The target is an HxlR family DNA-binding transcriptional regulator from Actinoplanes.

Target sequence: MILGHLGLTGQSGTILCPGSLEVTIVSQPSRAGGCKAIVATKWMLILLHDLLPGPRRFTELKRDLDGISQRMLTATLRSLERDGLLTRTVHNAMPPHVSYALTPMGREMLAAAEPLMAWSTGNLPEIQAARADYDHRAGTEQNP

Starting minibinder: PSEEDLIRLLKKFPRLALLVFAIFEVTGGNKEKMIRQLRRLAKNAEPEDRRIYEEIIRELESL

Here is the predicted structure of the unmutated complex.
Amino acid sequence: MILGHLGLTGQSGTILCPGSLEVTIVSQPSRAGGCKAIVATKWMLILLHDLLPGPRRFTELKRDLDGISQRMLTATLRSLERDGLLTRTVHNAMPPHVSYALTPMGREMLAAAEPLMAWSTGNLPEIQAARADYDHRAGTEQNP
Amino acid sequence: PSEEDLIRLLKKFPRLALLVFAIFEVTGGNKEKMIRQLRRLAKNAEPEDRRIYEEIIRELESL
């Protein structure tokens, strides 16, 4: 149960992207958030797509992202804001409210991730064959 | 959908492949939940992307 949480097996917590991208579990904040954002947070990808049509409020996002906890949504929004992928705006209307919107960099990050995913899926049969060959050789060496 | 069905779907629709994968992960691969999320996103999508969403939904419904 706990070992799958650490990403040691590659079944849980692993993005479908092939082994050219490392899954990194980091206990400290990372300044190179682009690759970590793709690897670490499936909710980030859905959230960014939900913001493509325009700004959204927290309650609208919470309602629409079925299955996300309030804590997870809060953490995801903070991480994306910290990385400059979205902005948080306080409107001094009556009553005051907050909205979240993609930045140009947030839109560009989504576009940049598309060809990487396409490469990954296009090469998946070759990667699976390489993994199978490696696993066969490793199993043969351990049990000659 | 199986892992094989997912991979076939991702190859067929590269434009939204990363999103489809993320939805598969958060729904635990539950087909009905995946379709619900895709329909919600399609509703507000640009016309070009909406067509792709609808094709993906049809593929999932056929499974």
């Amino acid at each position: 149960m706990i070992l799958g949480h650490l990403g040691l097996t590659g079944q849980s917590g692993t993005i479908l992207c092939p082994g050219s991208l490392e899954v990194t579990i980091v206990s400290q904040p990372s300044r190179a958030g682009g690759c970590k954002a793709i690897v670490a947070t499936k909710w980030m990808l859905i959230l960014l797509h939900d913001l493509l049509p325009g700004p959204r409020r927290f309650t609208e996002l919470k309602r629409d992202l079925d299955g996300i906890s309030q804590r997870m949504l809060t953490a995801t929004l903070r991480s994306l804001e910290r990385d400059g992928l979205l902005t948080r705006t306080v409107h001094n209307a009556m009553p005051p409210h907050v909205s979240y919107a993609l930045t140009p960099m947030g839109r560009e990050m989504l576009a940049a991730a598309e060809p990487l995913m396409a490469w990954s899926t296009g090469n998946l049969p070759e990667i699976q064959a390489a993994r199978a060959d490696y696993d066969h050789r490793a199993g043969t060496e351990q049990n000659p | 959908p199986s892992e094989e069905d997912l991979i076939r779907l991702l190859k067929k629709f590269p434009r939204l492949a990363l999103l489809v994968f993320a939805i598969f992960e958060v729904t635990g691969g539950n087909k009905e939940k995946m379709i619900r999320q895709l329909r919600r996103l399609a509703k507000n999508a640009e016309p070009e992307d909406r067509r792709i969403y609808e094709e993906i939904i049809r593929e999932l419904e056929s499974l």

All structures and effects here are computed, not measured, and come from comparing predicted interfaces.

The binder mutant R15Y/N44R is expected to be a much stronger binder than the starting design. On binder helix 3, N44 only rests against target P53. R44 keeps that contact, forms a salt bridge with target D50 and hydrogen-bonds to the backbone of D50 and G54, despite lying against the target's like-charged R56. Loop residue 15 trades its salt bridge with target E114 for packing. The pose shifts, and binder R40 moves from target D50 toward D66. The new polar contacts plausibly explain the gain, although this mutant cannot separate the substitutions. It becomes the template, the design on which further mutants are built.

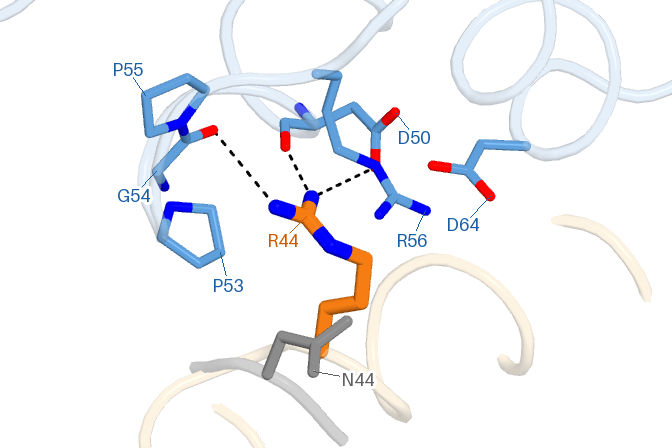
N44R near target D50, P53, G54 and R56, with the old side chain gray, the new one orange and target residues blue. Throughout, dashed lines are the polar contacts of just the one model drawn; a bond that most other predictions lack is treated as absent in the text.

L41Q/R44N ranks worse than the template. Binder L41 packs against target D50, whereas Q41 only grazes the area. N44 hydrogen-bonds to target R56 and D64 but gives up arginine's salt bridge and backbone bonds. The shorter, neutral side chains may hold this patch less firmly.

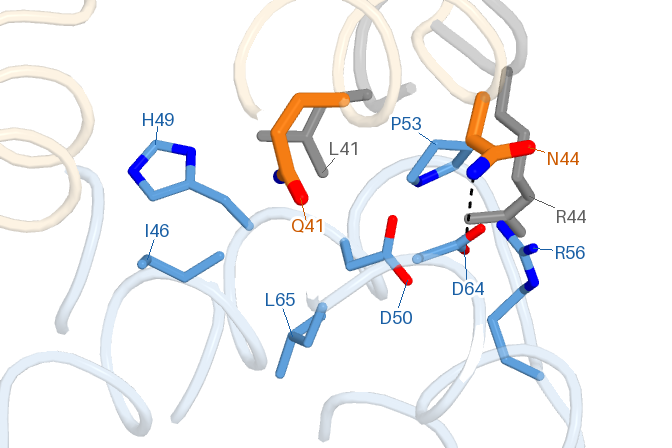
L41Q and R44N among target H49, D50, P53, R56 and D64.

With A17G/L19M/E25Y, all on binder helix 2, the modelled interface deteriorates. G17 gains a backbone hydrogen bond to target E114, and Y25 lies against target K42 as E25 does. M19 keeps target H49 but exchanges I46 for L45. Possible costs include this altered fit, the loss of a negative charge beside K42, and glycine's tendency to loosen a helix.

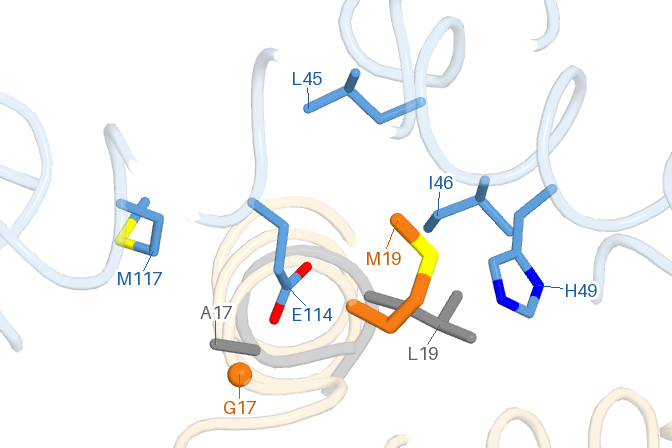
A17G and L19M with target L45, I46, H49, E114 and M117.

A17S is predicted to be tolerated, ranking about level with the template, which stays unchanged. Binder A17 scarcely reaches target M117, and serine only brushes M117 and A118. The position seems peripheral enough for a small hydroxyl to make little difference.

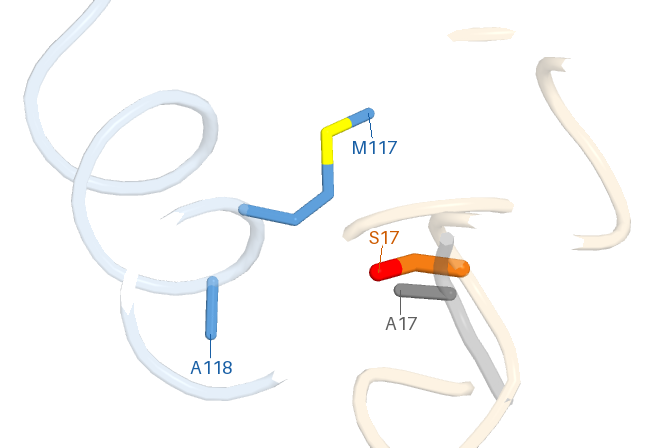
A17S beside target M117 and A118.

F21R/A22L/L41W is computed to be highly unfavorable. Binder F21 packs against target M117, while R21 finds no lasting partner. L22 meets the same target residues as alanine (K42, L45 and I46), and W41 packs on target I46 and H49 and hydrogen-bonds to D50. Meanwhile, binder L19 and I23 lose I46. The added bulk may push helix 2 away, compounding the loss of the aromatic ring.

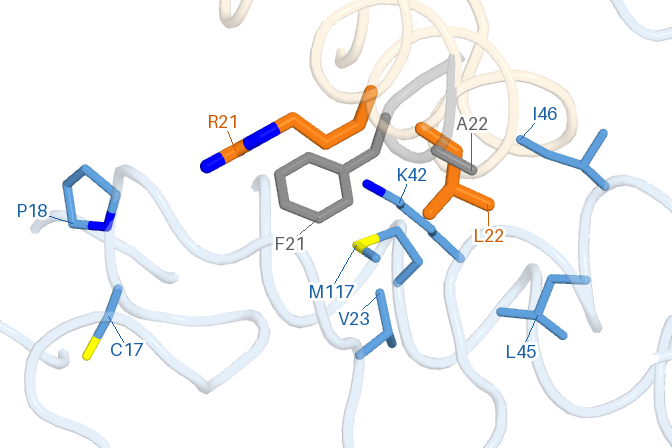
F21R and A22L near target K42, L45, I46 and M117.

A17M/F21A/R36K ranks far worse. Binder M17 now reaches target M117, A118 and T121, and K36 preserves arginine's salt bridge with target D66. A21, however, is left with only a glancing contact to M117. As in the previous mutant, removing the ring is a likely cost, though it is not tested alone.

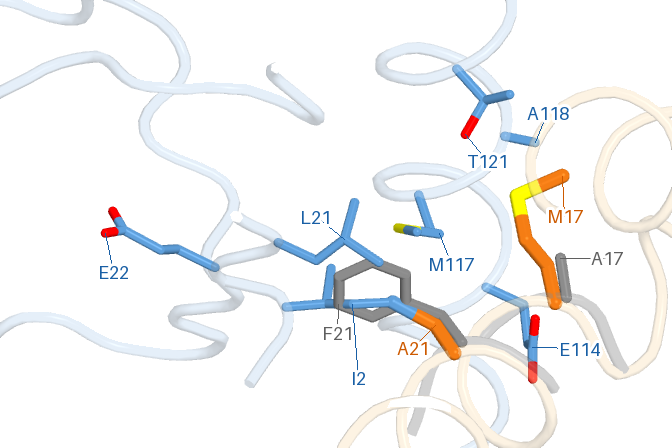
A17M and F21A near target E114, M117, A118 and T121.

L16Y/V26L is predicted to be severely damaging, and the model cannot place the binder reliably. In the template, binder loop residue L16 only skims target H49, while V26 sits against target K42, W43 and I46. Leucine may fit that site poorly, or tyrosine may disturb the loop, but there are no dependable new contacts to decide between these explanations.

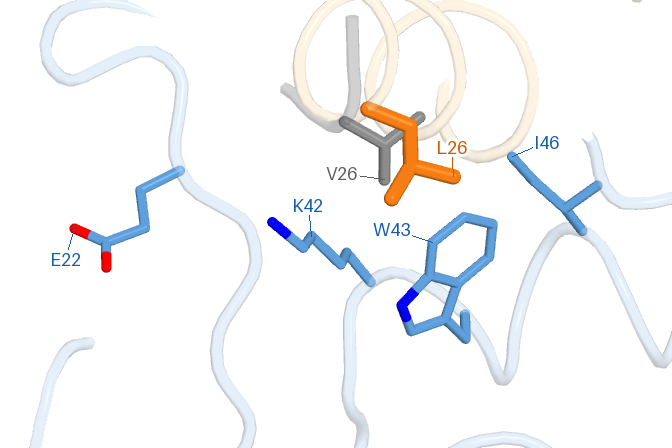
V26L with target K42, W43 and I46.

The modelled interface deteriorates sharply with L10M/I23L/R44Y, leaving no trustworthy pose. Binder L10 and I23 normally pack on target T121 and I46, respectively, and both replacements stay hydrophobic. R44Y is the most drastic chemically, since tyrosine cannot form a salt bridge with target D50, but its share of the loss is unknown.

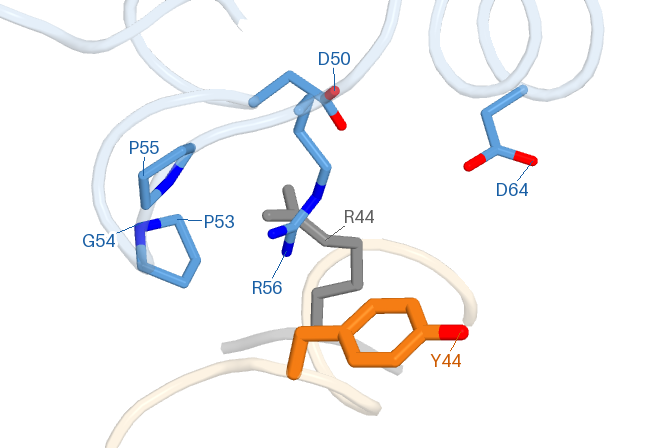
R44Y with target D50, P53, G54 and R56.

Y15L/L16I/L19K is expected to be a much weaker binder, and its position on the target is uncertain. The substitutions remove the binder ring lying on target E114, reshape the neighboring loop residue and put a charge where binder L19 meets target I46 and H49. Lysine is probably ill suited to that largely nonpolar contact.

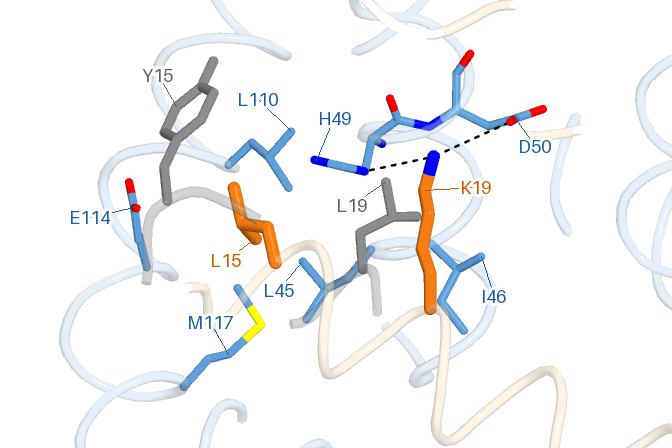
Y15L and L19K near target I46, H49 and E114.

E3M/E25D/R44Q also ranks far worse, with no well-defined binding mode. Binder E3 has no persistent target contact to lose. Aspartate shortens the side chain that lies against target K42, and glutamine, though able to hydrogen-bond, lacks arginine's reach and its charge for target D50. Either of these last changes could contribute.

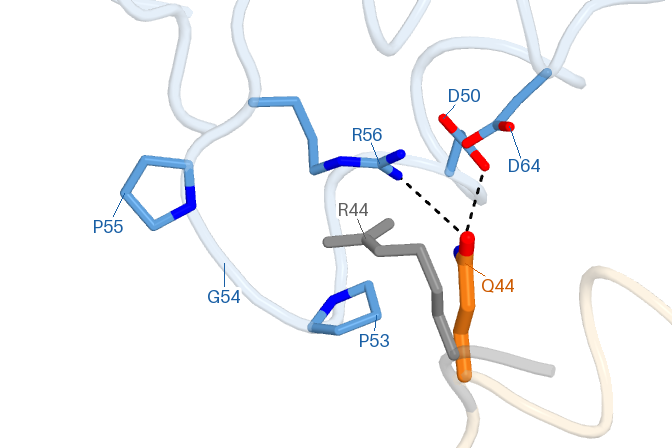
R44Q with target D50, P53, G54 and R56.

L18T/F21Y/E46M is predicted to be advantageous and becomes the new template. Binder Y21 keeps the ring on target M117, adds packing with target C17, P18 and L21, and hydrogen-bonds to the C17 backbone. Binder T18 retains M117 while exchanging target L45 for A113. In the loop after helix 3, binder E46 has no regular partner, but M46 packs against target P53. Broader packing at both sites may account for the gain, which cannot be assigned to one substitution.

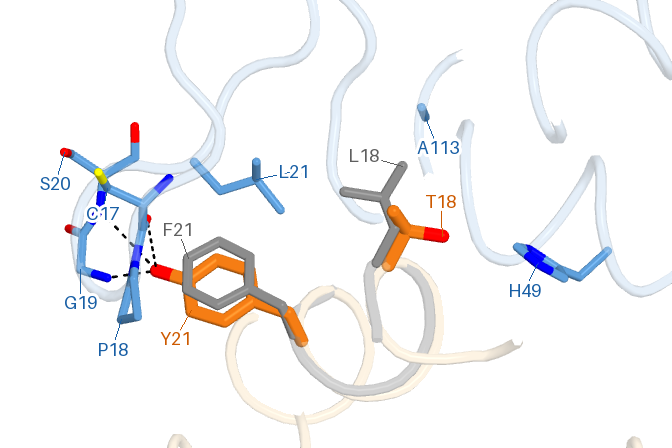
L18T and F21Y near target C17, P18, L21, H49 and A113.

K11A/L19F/V26I is computed to be very unfavorable against this template, and no credible pose emerges. Alanine removes most of the binder side chain that lies on target T121. Phenylalanine brings a rigid ring to the contact with target I46 and H49, and isoleucine adds a methyl group beside target K42 and W43. Lost packing or crowding could be responsible.

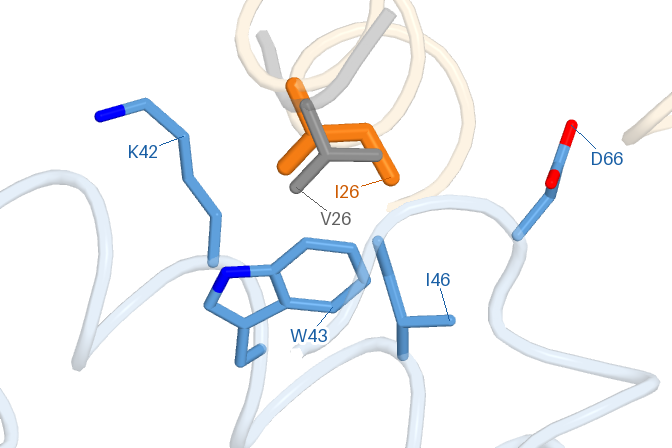
V26I with target K42, W43, I46 and D66.

I7E/L19Y/R40K is expected to bind much more weakly. Binder K40 reproduces arginine's contacts, including the salt bridge with target D66, so it seems the least likely cause. E7 keeps target L124 but loses P18, and Y19 moves from target I46 to L45. The pose shifts, and binder L10 and K11 leave target T121. A charge on a hydrophobic patch and extra bulk at position 19 may both unseat the binder.

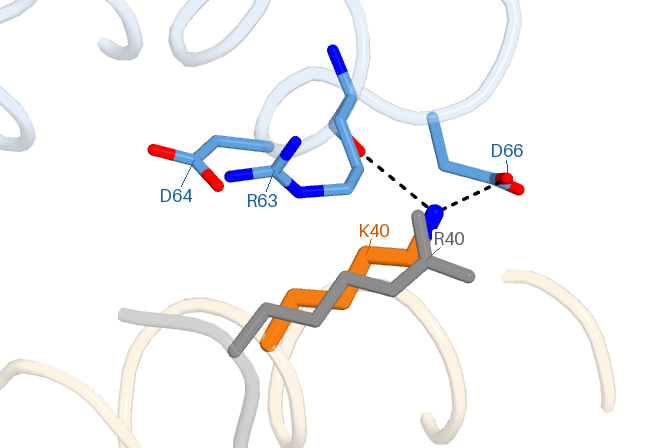
R40K with target R63, D64 and D66.

With R36E/R44L, the modelled interface deteriorates so badly that the binder has no reliable placement. In the template, these helix 3 arginines form salt bridges with target D66 and D50, respectively. Glutamate would be expected to repel D66, and leucine offers D50 neither a charge nor a side-chain hydrogen bond.

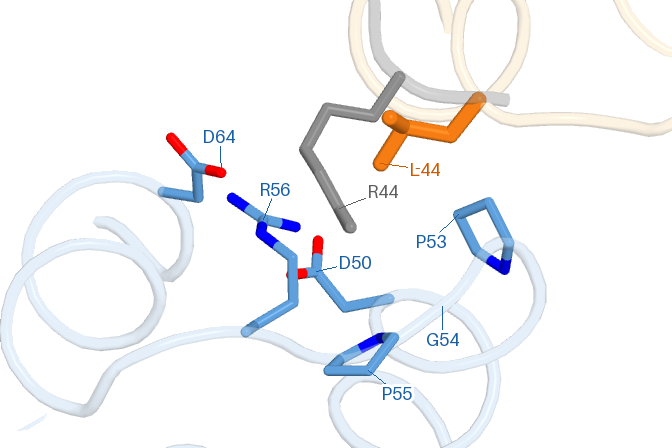
R44L with target D50, P53, G54 and R56.

V26I/R40M ranks about the same as the template and is not carried forward. Binder I26 keeps valine's contacts with target K42, W43 and I46, which suggests that K11A or L19F drives the earlier loss with K11A/L19F/V26I. M40 packs on target R63 and D64 without arginine's salt bridge to D66. Binder R44 also loses its bonds to target D50 while gaining contacts with R56 and E60, so neither salt bridge appears indispensable here.

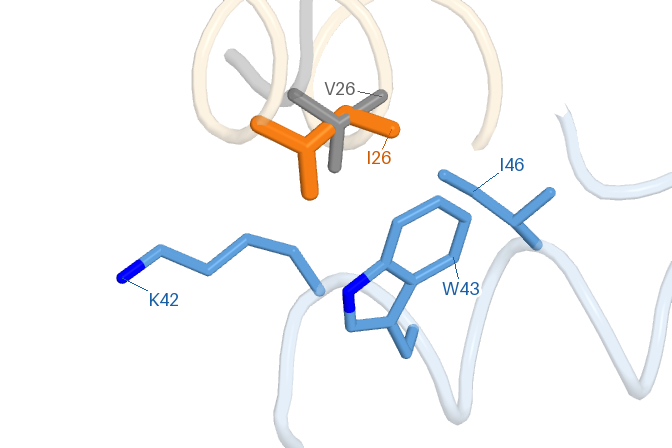
V26I with target K42, W43 and I46.

E25Y/V26F/Q37M is predicted to be strongly damaging. Binder Y25 leaves target K42 for P18. F26 keeps valine's partners and extends to target D66, G67 and I68, while M37 replaces glutamine's hydrogen bonds to the backbone of target D64 and D66 with packing on I46. The extra hydrophobic contact apparently fails to make up for the lost polar bonds, or it crowds the site.

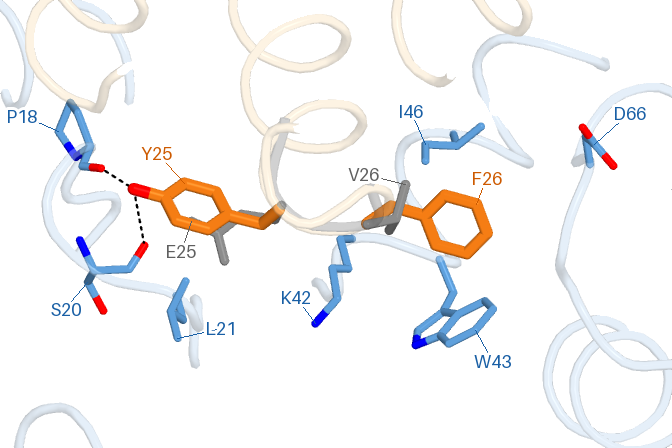
E25Y and V26F near target P18, K42, W43, I46 and D66.

K11T/R44E is expected to be a far weaker binder. Binder T11 still touches target T121, although its neighbor L10 no longer does. E44 stays against target P53 and forms a salt bridge with R56, but loses the bonds to D50 and G54. Binder R40 takes over the pairing with D50. Matching the charge of R56 seems a poor trade in a patch that also holds the acidic D50 and D64.

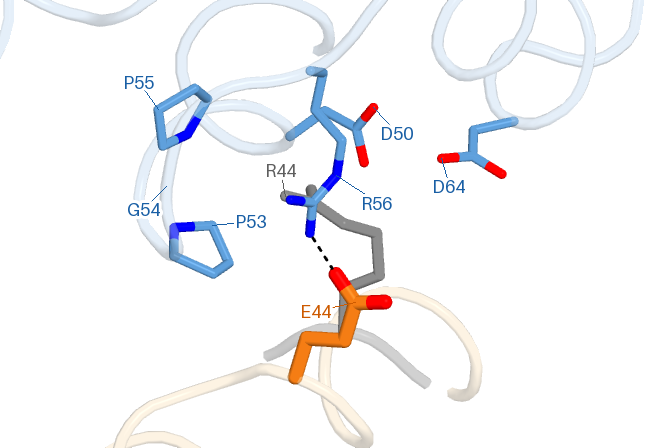
R44E with target D50, P53, G54, R56 and D64.

Y15R is computed to be favorable and is kept. Restoring the binder's original arginine turns simple packing on target E114 back into a salt bridge, which probably suits the carboxylate better. Because this substitution is tested alone, it also suggests that the gain from R15Y/N44R comes from N44R.

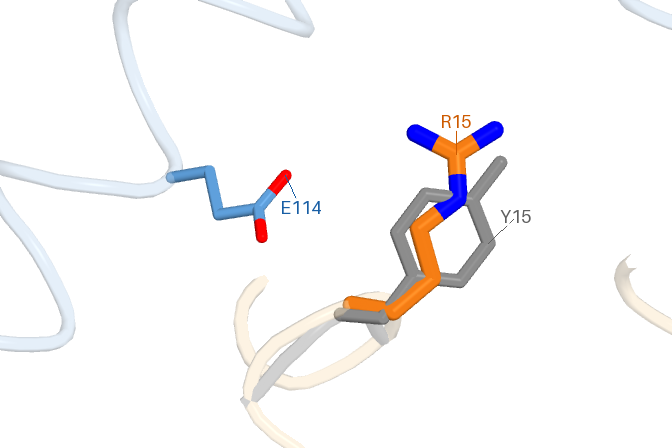
Y15R beside target E114.

This last mutant is the best design overall. It carries L18T/F21Y/N44R/E46M relative to the start and is expected to be a much stronger binder, with a confidently predicted interface. In its model, binder T18 also hydrogen-bonds to target H49, and M46 reaches target L52 as well as P53. Y21 packs on target M117, but its bond to C17 does not persist.

Final sequence: PSEEDLIRLLKKFPRLATLVYAIFEVTGGNKEKMIRQLRRLAKRAMPEDRRIYEEIIRELESL

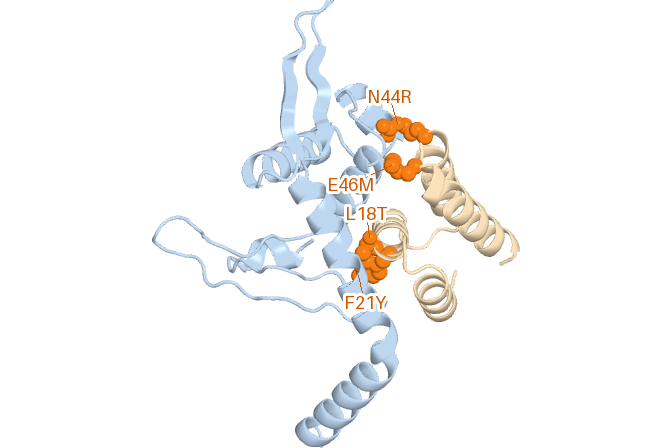
The final complex, with the target pale blue, the binder pale orange and side chains that differ from the start shown as orange spheres.

For this target, the predictions favor a mostly hydrophobic helix 2 laid across target K42, W43, L45, I46, H49 and M117. The preferred binder residues are leucine at 19, a small alanine at 22, isoleucine at 23, valine or isoleucine at 26, and an aromatic ring at 21, best seen as tyrosine alongside T18 and M46. Binder E25 lies against target K42, while I7, L10 and K11 on helix 1 cover target L124 and T121.

Around this core, the predictions favor positive charges and hydrogen-bond donors facing the target's acidic side chains and exposed loop backbone. Binder R44 belongs near target D50 and G54, R15 at target E114, and R36 and Q37 by the loop around target D66. Position 40 appears more forgiving, and position 17 accepts serine.

The changes to avoid are replacing R44, removing the ring at 21, adding bulk or charge at 19, placing a large ring at 26, and turning acidic side chains toward target D50 or D66. These warnings come from mutants with several substitutions, so they are less certain than the predicted preference for arginine over tyrosine at 15.